Designing a nanobody against a putative Se/S carrier protein-like domain

The target is a putative Se/S carrier protein-like domain-containing protein from Proteinivoraceae, possibly just one domain of it. The binder is a nanobody, and both chains are numbered sequentially.

Target: MGIIITFHTTYDSLKGETVLINAGLEIKIRPIPRHISSDCGLGIEGKIEDKDKIIEVLEENGVEYEGIYNLER

Starting binder: QVQLQESGGGLVQAGGSLRLSCAASGNTFSIDAMGWYRQAPGKEREFVASIRSDGGTRYADSVKGRFTISRDNAKNTVYLQMNSLKPEDTAVYYCAVRREGPDEDHIYKRYWGQGTQVTVSS

Predicted starting complex, target first:
Amino acid sequence: MGIIITFHTTYDSLKGETVLINAGLEIKIRPIPRHISSDCGLGIEGKIEDKDKIIEVLEENGVEYEGIYNLER
Amino acid sequence: QVQLQESGGGLVQAGGSLRLSCAASGNTFSIDAMGWYRQAPGKEREFVASIRSDGGTRYADSVKGRFTISRDNAKNTVYLQMNSLKPEDTAVYYCAVRREGPDEDHIYKRYWGQGTQVTVSS
């Protein structure tokens, strides 16, 4: 059961990846599925059970993100 | 869509106070969290403070004890009371909100204001 975090820029996604890895979260950077966004770009896939921690880490580190989506839907 | 309107910025002397406001309009049902970020020239945007719908607050270490975040749920407005201002607080301050998504595929959406300038002179 997975989620994807979307970002406005590639820079934001890479910063997000760095802070999440440093926090010990299991994530991977990947292309955003077409049904979630018509824009080309990278997102971060994570576990649904980590959602609250992922949000906390991103927001505490000032990482600008656009949204969070369910992958299996 | 959520639209955000910041106000309350300006020029103030060191040691002074300002109160920032950010009103959310549009599709404001289910706003989960509201917060403030800032960006000084030549620096990356940084977290300042956030407040969740349950009332939980968080602050950056650099502003703890000086800044207070609050929200008025009836007006969908978040405030940032900034006391004991320092020249280092000079930045464009941005309001941000996290809203629950409109359907089961969209867990959260994040929206940003255009920013308000705060300038602290020594």

The site centres on the target's E66 to N70 strand, which pairs with the binder's CDR3 backbone, and on a nearby helical face bearing I55, E59 and E60. All structures and effects of sequence changes are computed, not measured. Each candidate is compared with the baseline, the best design so far.

Q: What happens to predicted binding if we go with R to K at position 110? This CDR3 arginine forms a salt bridge with target E59, lies against Y65 and pairs backbones with E66.

A: It gets weaker, and the baseline stays. No reliable pose emerges, so the cause is unclear, but keeping the positive charge is not enough.

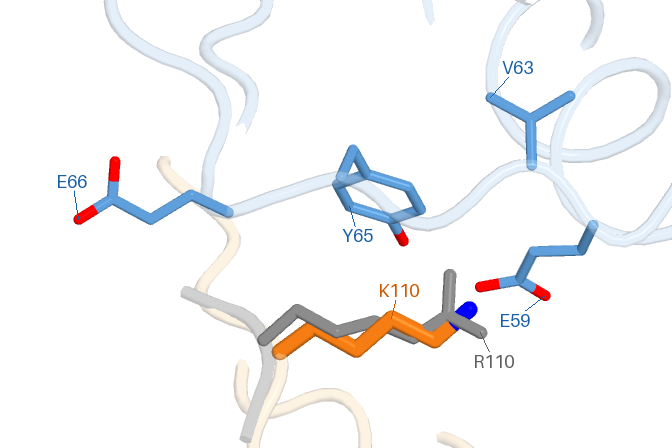
R to K at position 110 near target E59, Y65 and E66, with the old side chain gray, the new one orange and target residues blue. The close-ups each come from a single predicted structure, whose polar contacts are dashed; the discussion ignores those that don't recur across predictions.

Q: Is it true that I to M at position 107 leaves predicted binding unaffected? This CDR3 isoleucine touches target I3, I68, Y69 and N70.

A: Yes, essentially, so isoleucine stays. Methionine keeps those contacts and also reaches K51, suggesting that another flexible hydrophobic chain serves equally well.

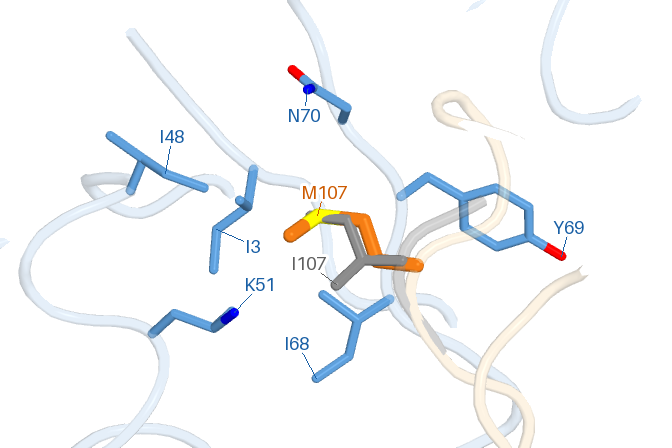
I to M at position 107 among target I3, K51, I68 and Y69.

Q: Does H to L at position 106 give the target a stronger predicted partner? This CDR3 histidine rests on target Y69.

A: Yes, and it becomes the baseline. Leucine rests on the same ring, perhaps a better match for a nonpolar side chain, although binder Y108 loses contact with target I68.

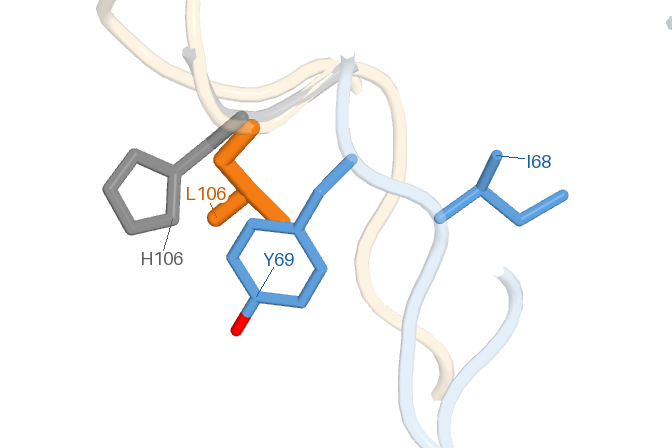
H to L at position 106 beside target I68 and Y69.

Q: What happens to predicted binding with E to S at position 104? This CDR3 glutamate makes a backbone hydrogen bond to target N70.

A: It is roughly unchanged, so glutamate stays. Serine keeps the bond, which probably needs no particular side chain, and binder Y108 regains target I68.

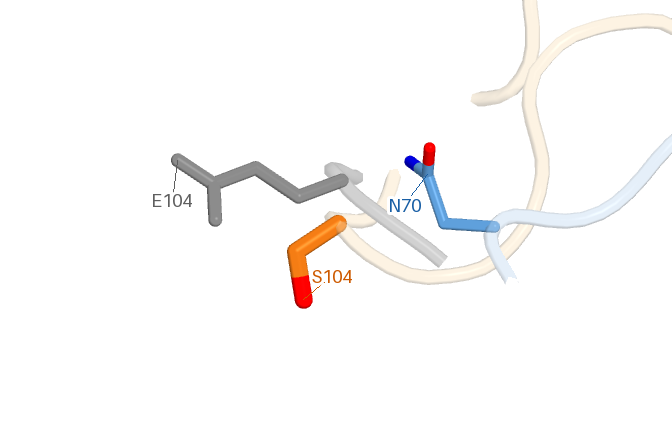
E to S at position 104 beside target N70.

Q: Would D to R at position 105 with I to L at position 107 leave predicted binding unaffected? The aspartate pairs backbones with target N70 and sits near negatively charged E72; the isoleucine touches K51 and I68 to N70.

A: No, it rises, and both replacements join the baseline. Arginine keeps the pairing and lies against target R73. Leucine gives up K51, which binder Y108 picks up along with I68. Relief of charge repulsion may help, but neither replacement can be credited alone.

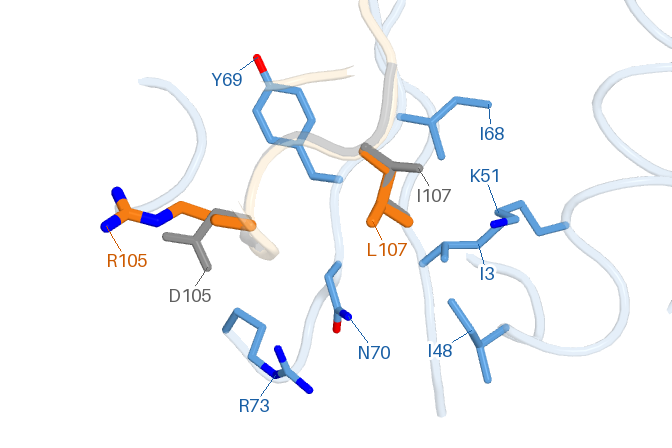
D to R at position 105 and I to L at position 107 near target I68, N70 and R73.

Q: Do R to Y at position 58 and Y to L at position 108 make a stronger predicted partner? The CDR2 arginine forms salt bridges with target E56 and E60; the CDR3 tyrosine covers K51, I55 and I68.

A: No, a far weaker one, and both are dropped. The model finds no dependable arrangement. Lost charge pairing or lost aromatic surface could be responsible.

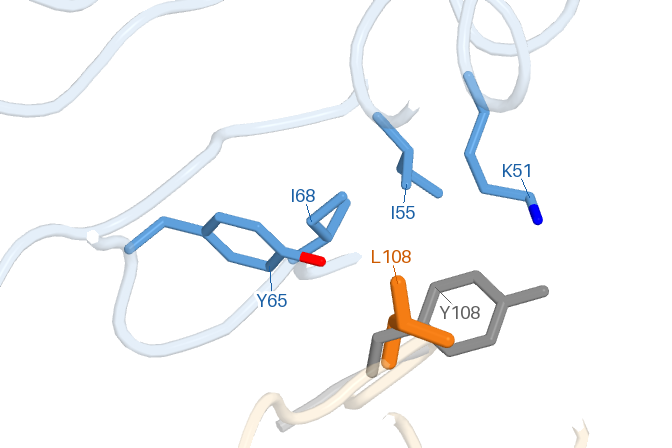
Y to L at position 108 near target K51, I55 and I68.

Q: What happens to predicted binding with L to I at position 106 and R to L at position 110? The leucine touches target Y69; the arginine contacts E59, Y65 and E66.

A: Very little, so neither is kept. Isoleucine still meets Y69, and leucine retains Y65 and the E66 backbone bond, while binder K109 gains contacts with target E66 and Y69. In this combination, the salt bridge from 110 to E59 appears dispensable.

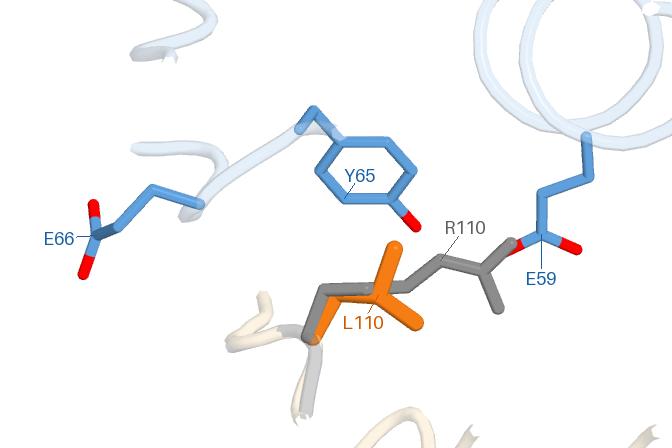
R to L at position 110 near target E59, Y65 and E66.

Q: Is it true that R to W at position 110, replacing the arginine against target E59 and Y65, leaves predicted binding unaffected?

A: No, it drops sharply, and arginine stays. Tryptophan hydrogen bonds to Y65, but binder Y37 loses its bond to target E59, and binder F47 and R58 lose E60. The bulky ring may push the binder off the helix.

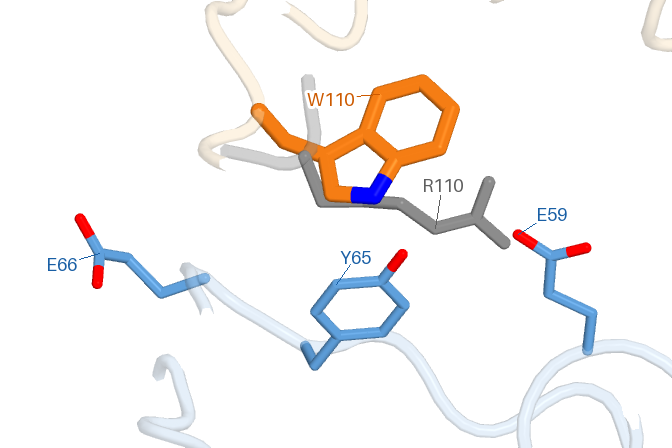
R to W at position 110 near target E59, Y65 and E66.

Q: Does R to Q at position 99 make a stronger predicted partner? This CDR3 arginine has no lasting target contact.

A: Yes, and it joins the baseline. Glutamine has none either, so contacts do not explain the gain; an effect on loop shape is possible.

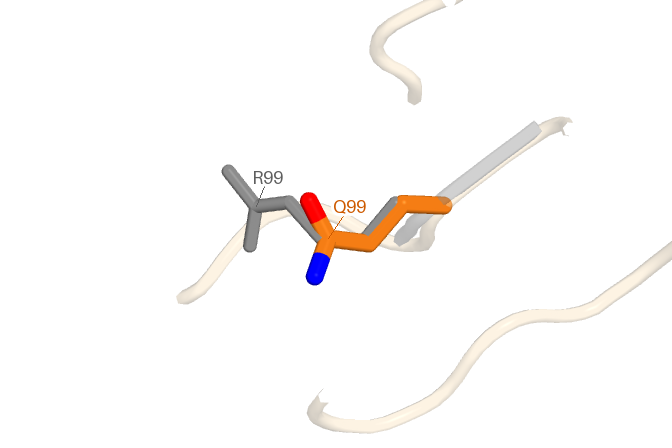
R to Q at position 99, with no target residue close enough to draw.

Q: What happens to predicted binding with A to P at position 33? This CDR1 alanine does not consistently touch the target.

A: It stays about level, and alanine remains. Proline only grazes target E59, probably too lightly to matter.

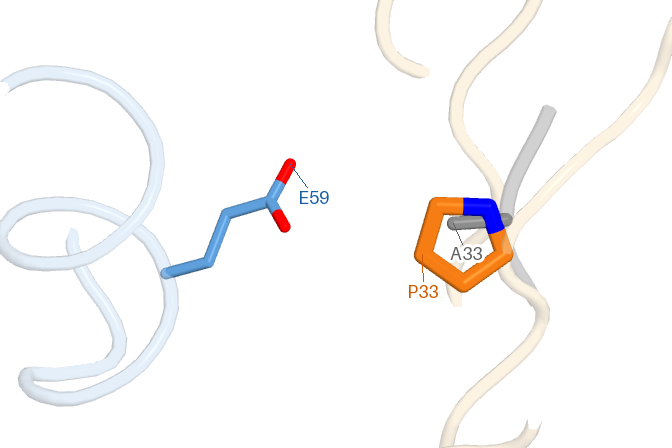
A to P at position 33 near target E59.

Q: Would R to N at position 98 leave predicted binding unaffected? This CDR3 arginine lies on target I55 and forms a salt bridge with E59.

A: No, it falls steeply, and arginine is retained. No trustworthy pose results. Short, neutral asparagine presumably supplies neither the reach across I55 nor the charge for E59.

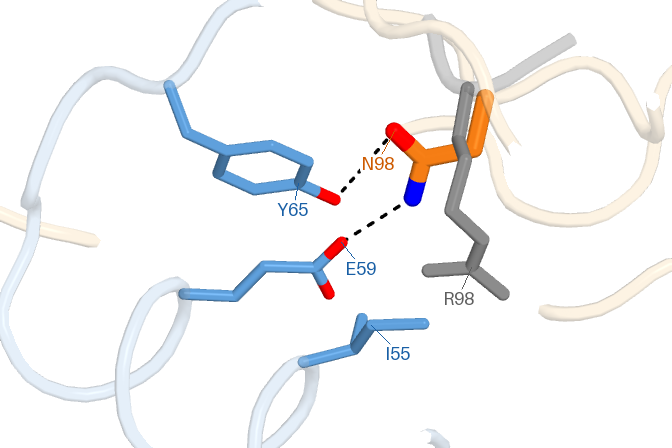
R to N at position 98 near target I55, E59 and Y65.

Q: Do E to D at position 104 and R to W at position 105 make a stronger predicted partner? Both old residues touch target R73, the glutamate through a salt bridge.

A: No, a weaker one, so the baseline holds. Both leave R73. Aspartate makes a backbone hydrogen bond to N70, and tryptophan spreads over target H35, I36, Y69 and E72. That broader contact may not repay the loss of R73, though the two effects cannot be separated.

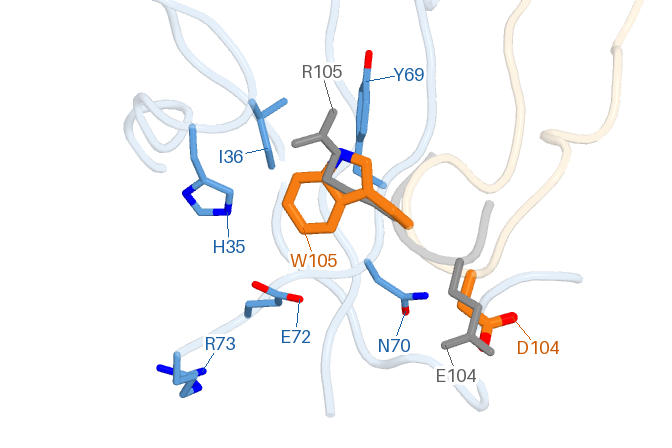
E to D at position 104 and R to W at position 105 near target H35, I36, Y69 and R73.

Q: What happens to predicted binding with R to S at position 58 and L to I at position 107? The arginine pairs with target E56 and E60; the leucine touches I68 to N70.

A: It hardly moves, and neither is adopted. Serine makes no lasting contact, while isoleucine takes over target K51 from binder Y108. The salt bridges at 58 seem expendable here, which casts suspicion on losing Y108, or on adding tyrosine at 58, in the earlier pair.

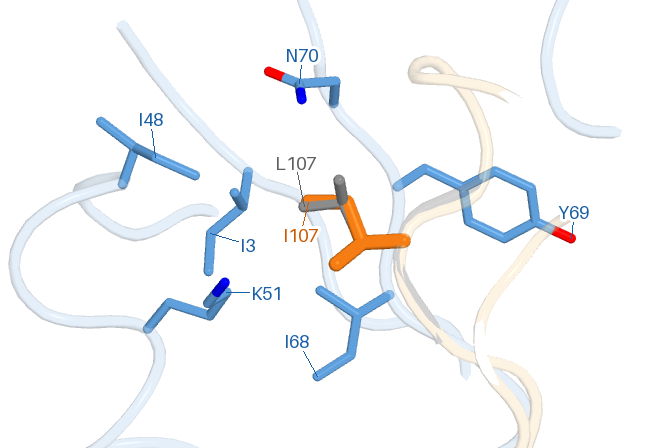
L to I at position 107 near target K51, I68 and Y69.

Q: Is it true that L to F at both positions 106 and 107 leaves predicted binding unaffected? The first leucine touches target Y69, the second I68 to N70.

A: No, it drops greatly, and both leucines stay. F106 keeps Y69, while F107 reaches target I3, I48 and K51 but stops packing against I68. Binder E104 and K109 lose their salt bridges to target R73 and E66, so one or both rings may be crowding the paired strands.

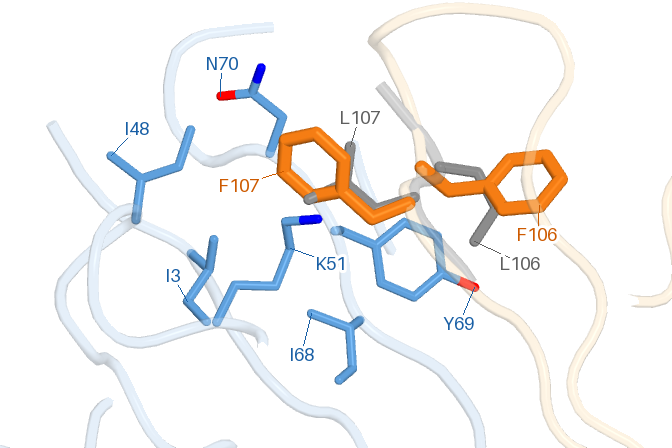
L to F at positions 106 and 107 near target I3, I48, I68 and Y69.

Q: Do R to K at position 52 and R to N at position 110 make a stronger predicted partner? The first arginine, in CDR2, has no lasting contact; the second meets target E59, Y65 and E66.

A: Yes, and both enter the baseline. Lysine also stays clear of the target. Asparagine gives up E59 but hydrogen bonds to the Y65 backbone, and binder framework residues R45 and W112 gain contact with target G62. A compact polar side chain may allow closer seating, though its share is not isolated.

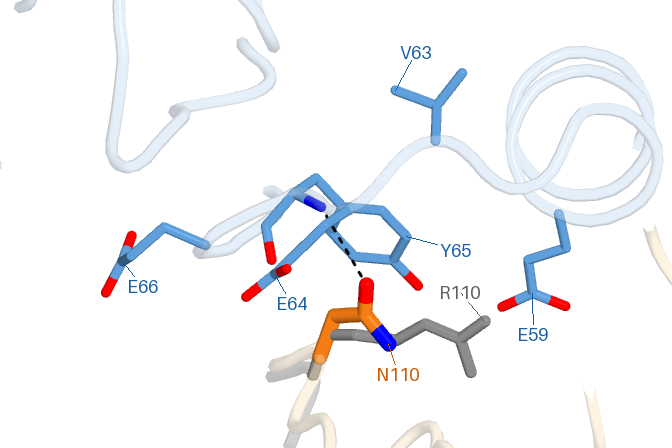
R to N at position 110 near target E59, Y65 and E66.

Q: What happens to predicted binding with N to W at position 110, where asparagine bonds to the backbone of target Y65 and E66?

A: It weakens, so asparagine stays. Tryptophan touches E59, E64 and Y65 and keeps the E66 pairing, but loses the Y65 backbone bond. Again the ring seems too bulky.

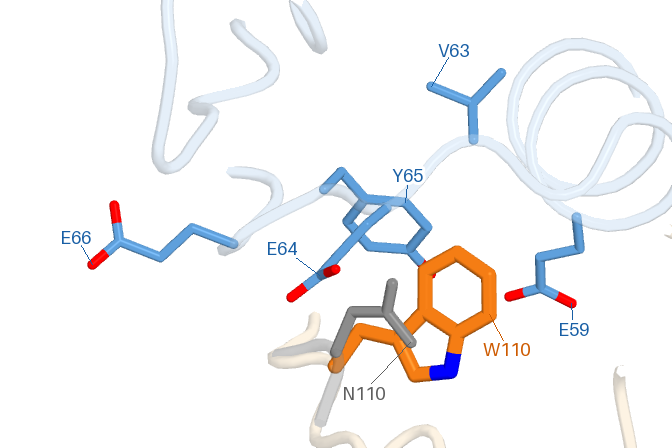
N to W at position 110 near target E59, E64, Y65 and E66.

Q: Would E to Q at position 104, where glutamate forms a salt bridge with target R73, leave predicted binding unaffected?

A: Yes, essentially, and glutamate stays. Glutamine hydrogen bonds to R73 instead, suggesting that the charge is optional.

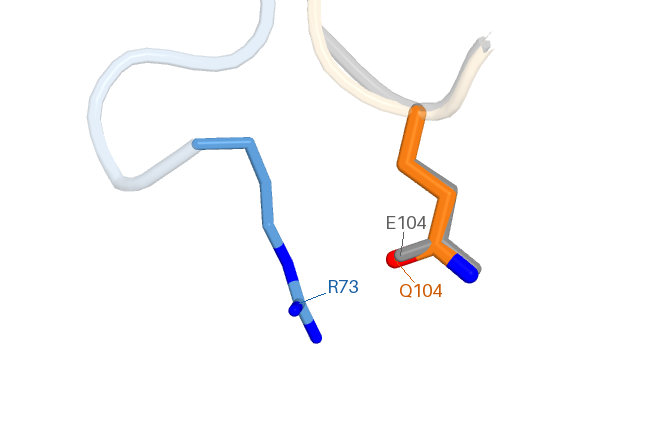
E to Q at position 104 beside target R73.

The best design carries K52, Q99, R105, L106, L107 and N110. Its modelled interface is confident, and its predicted binding is far better than at the start.

Final binder: QVQLQESGGGLVQAGGSLRLSCAASGNTFSIDAMGWYRQAPGKEREFVASIKSDGGTRYADSVKGRFTISRDNAKNTVYLQMNSLKPEDTAVYYCAVRQEGPDERLLYKNYWGQGTQVTVSS

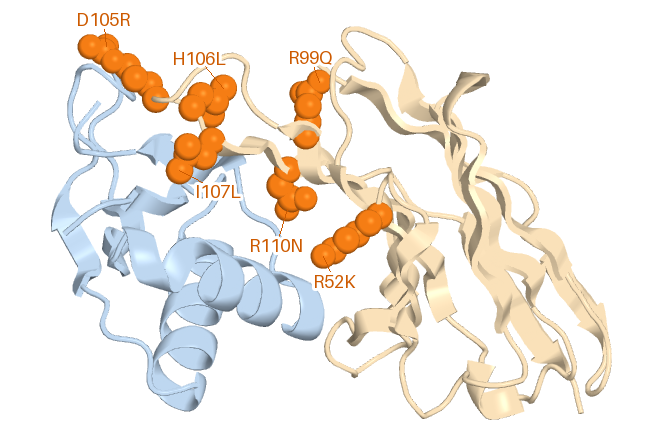
The final complex, with the target pale blue, the binder pale orange and changed side chains as orange spheres.

The predictions favor a CDR3 that pairs backbones with target E66, I68 and N70, supported by framework contacts from E59 to E64. They favor a long, positive side chain at binder position 98 for target I55 and E59, and aliphatic residues at 106 and 107 against Y69 and I68. Binder Y108 over target K51 and I55 looks worth keeping, though it is never replaced alone.

Arginine at 105 and asparagine at 110 are favored, each as part of a pair, as is glutamine at 99 for no visible reason. Position 104 tolerates neutral polar residues. The predictions disfavor asparagine at 98, lysine or tryptophan at 110, and the combinations that add large rings at 105 to 107: touching more of this target does not by itself improve predicted binding.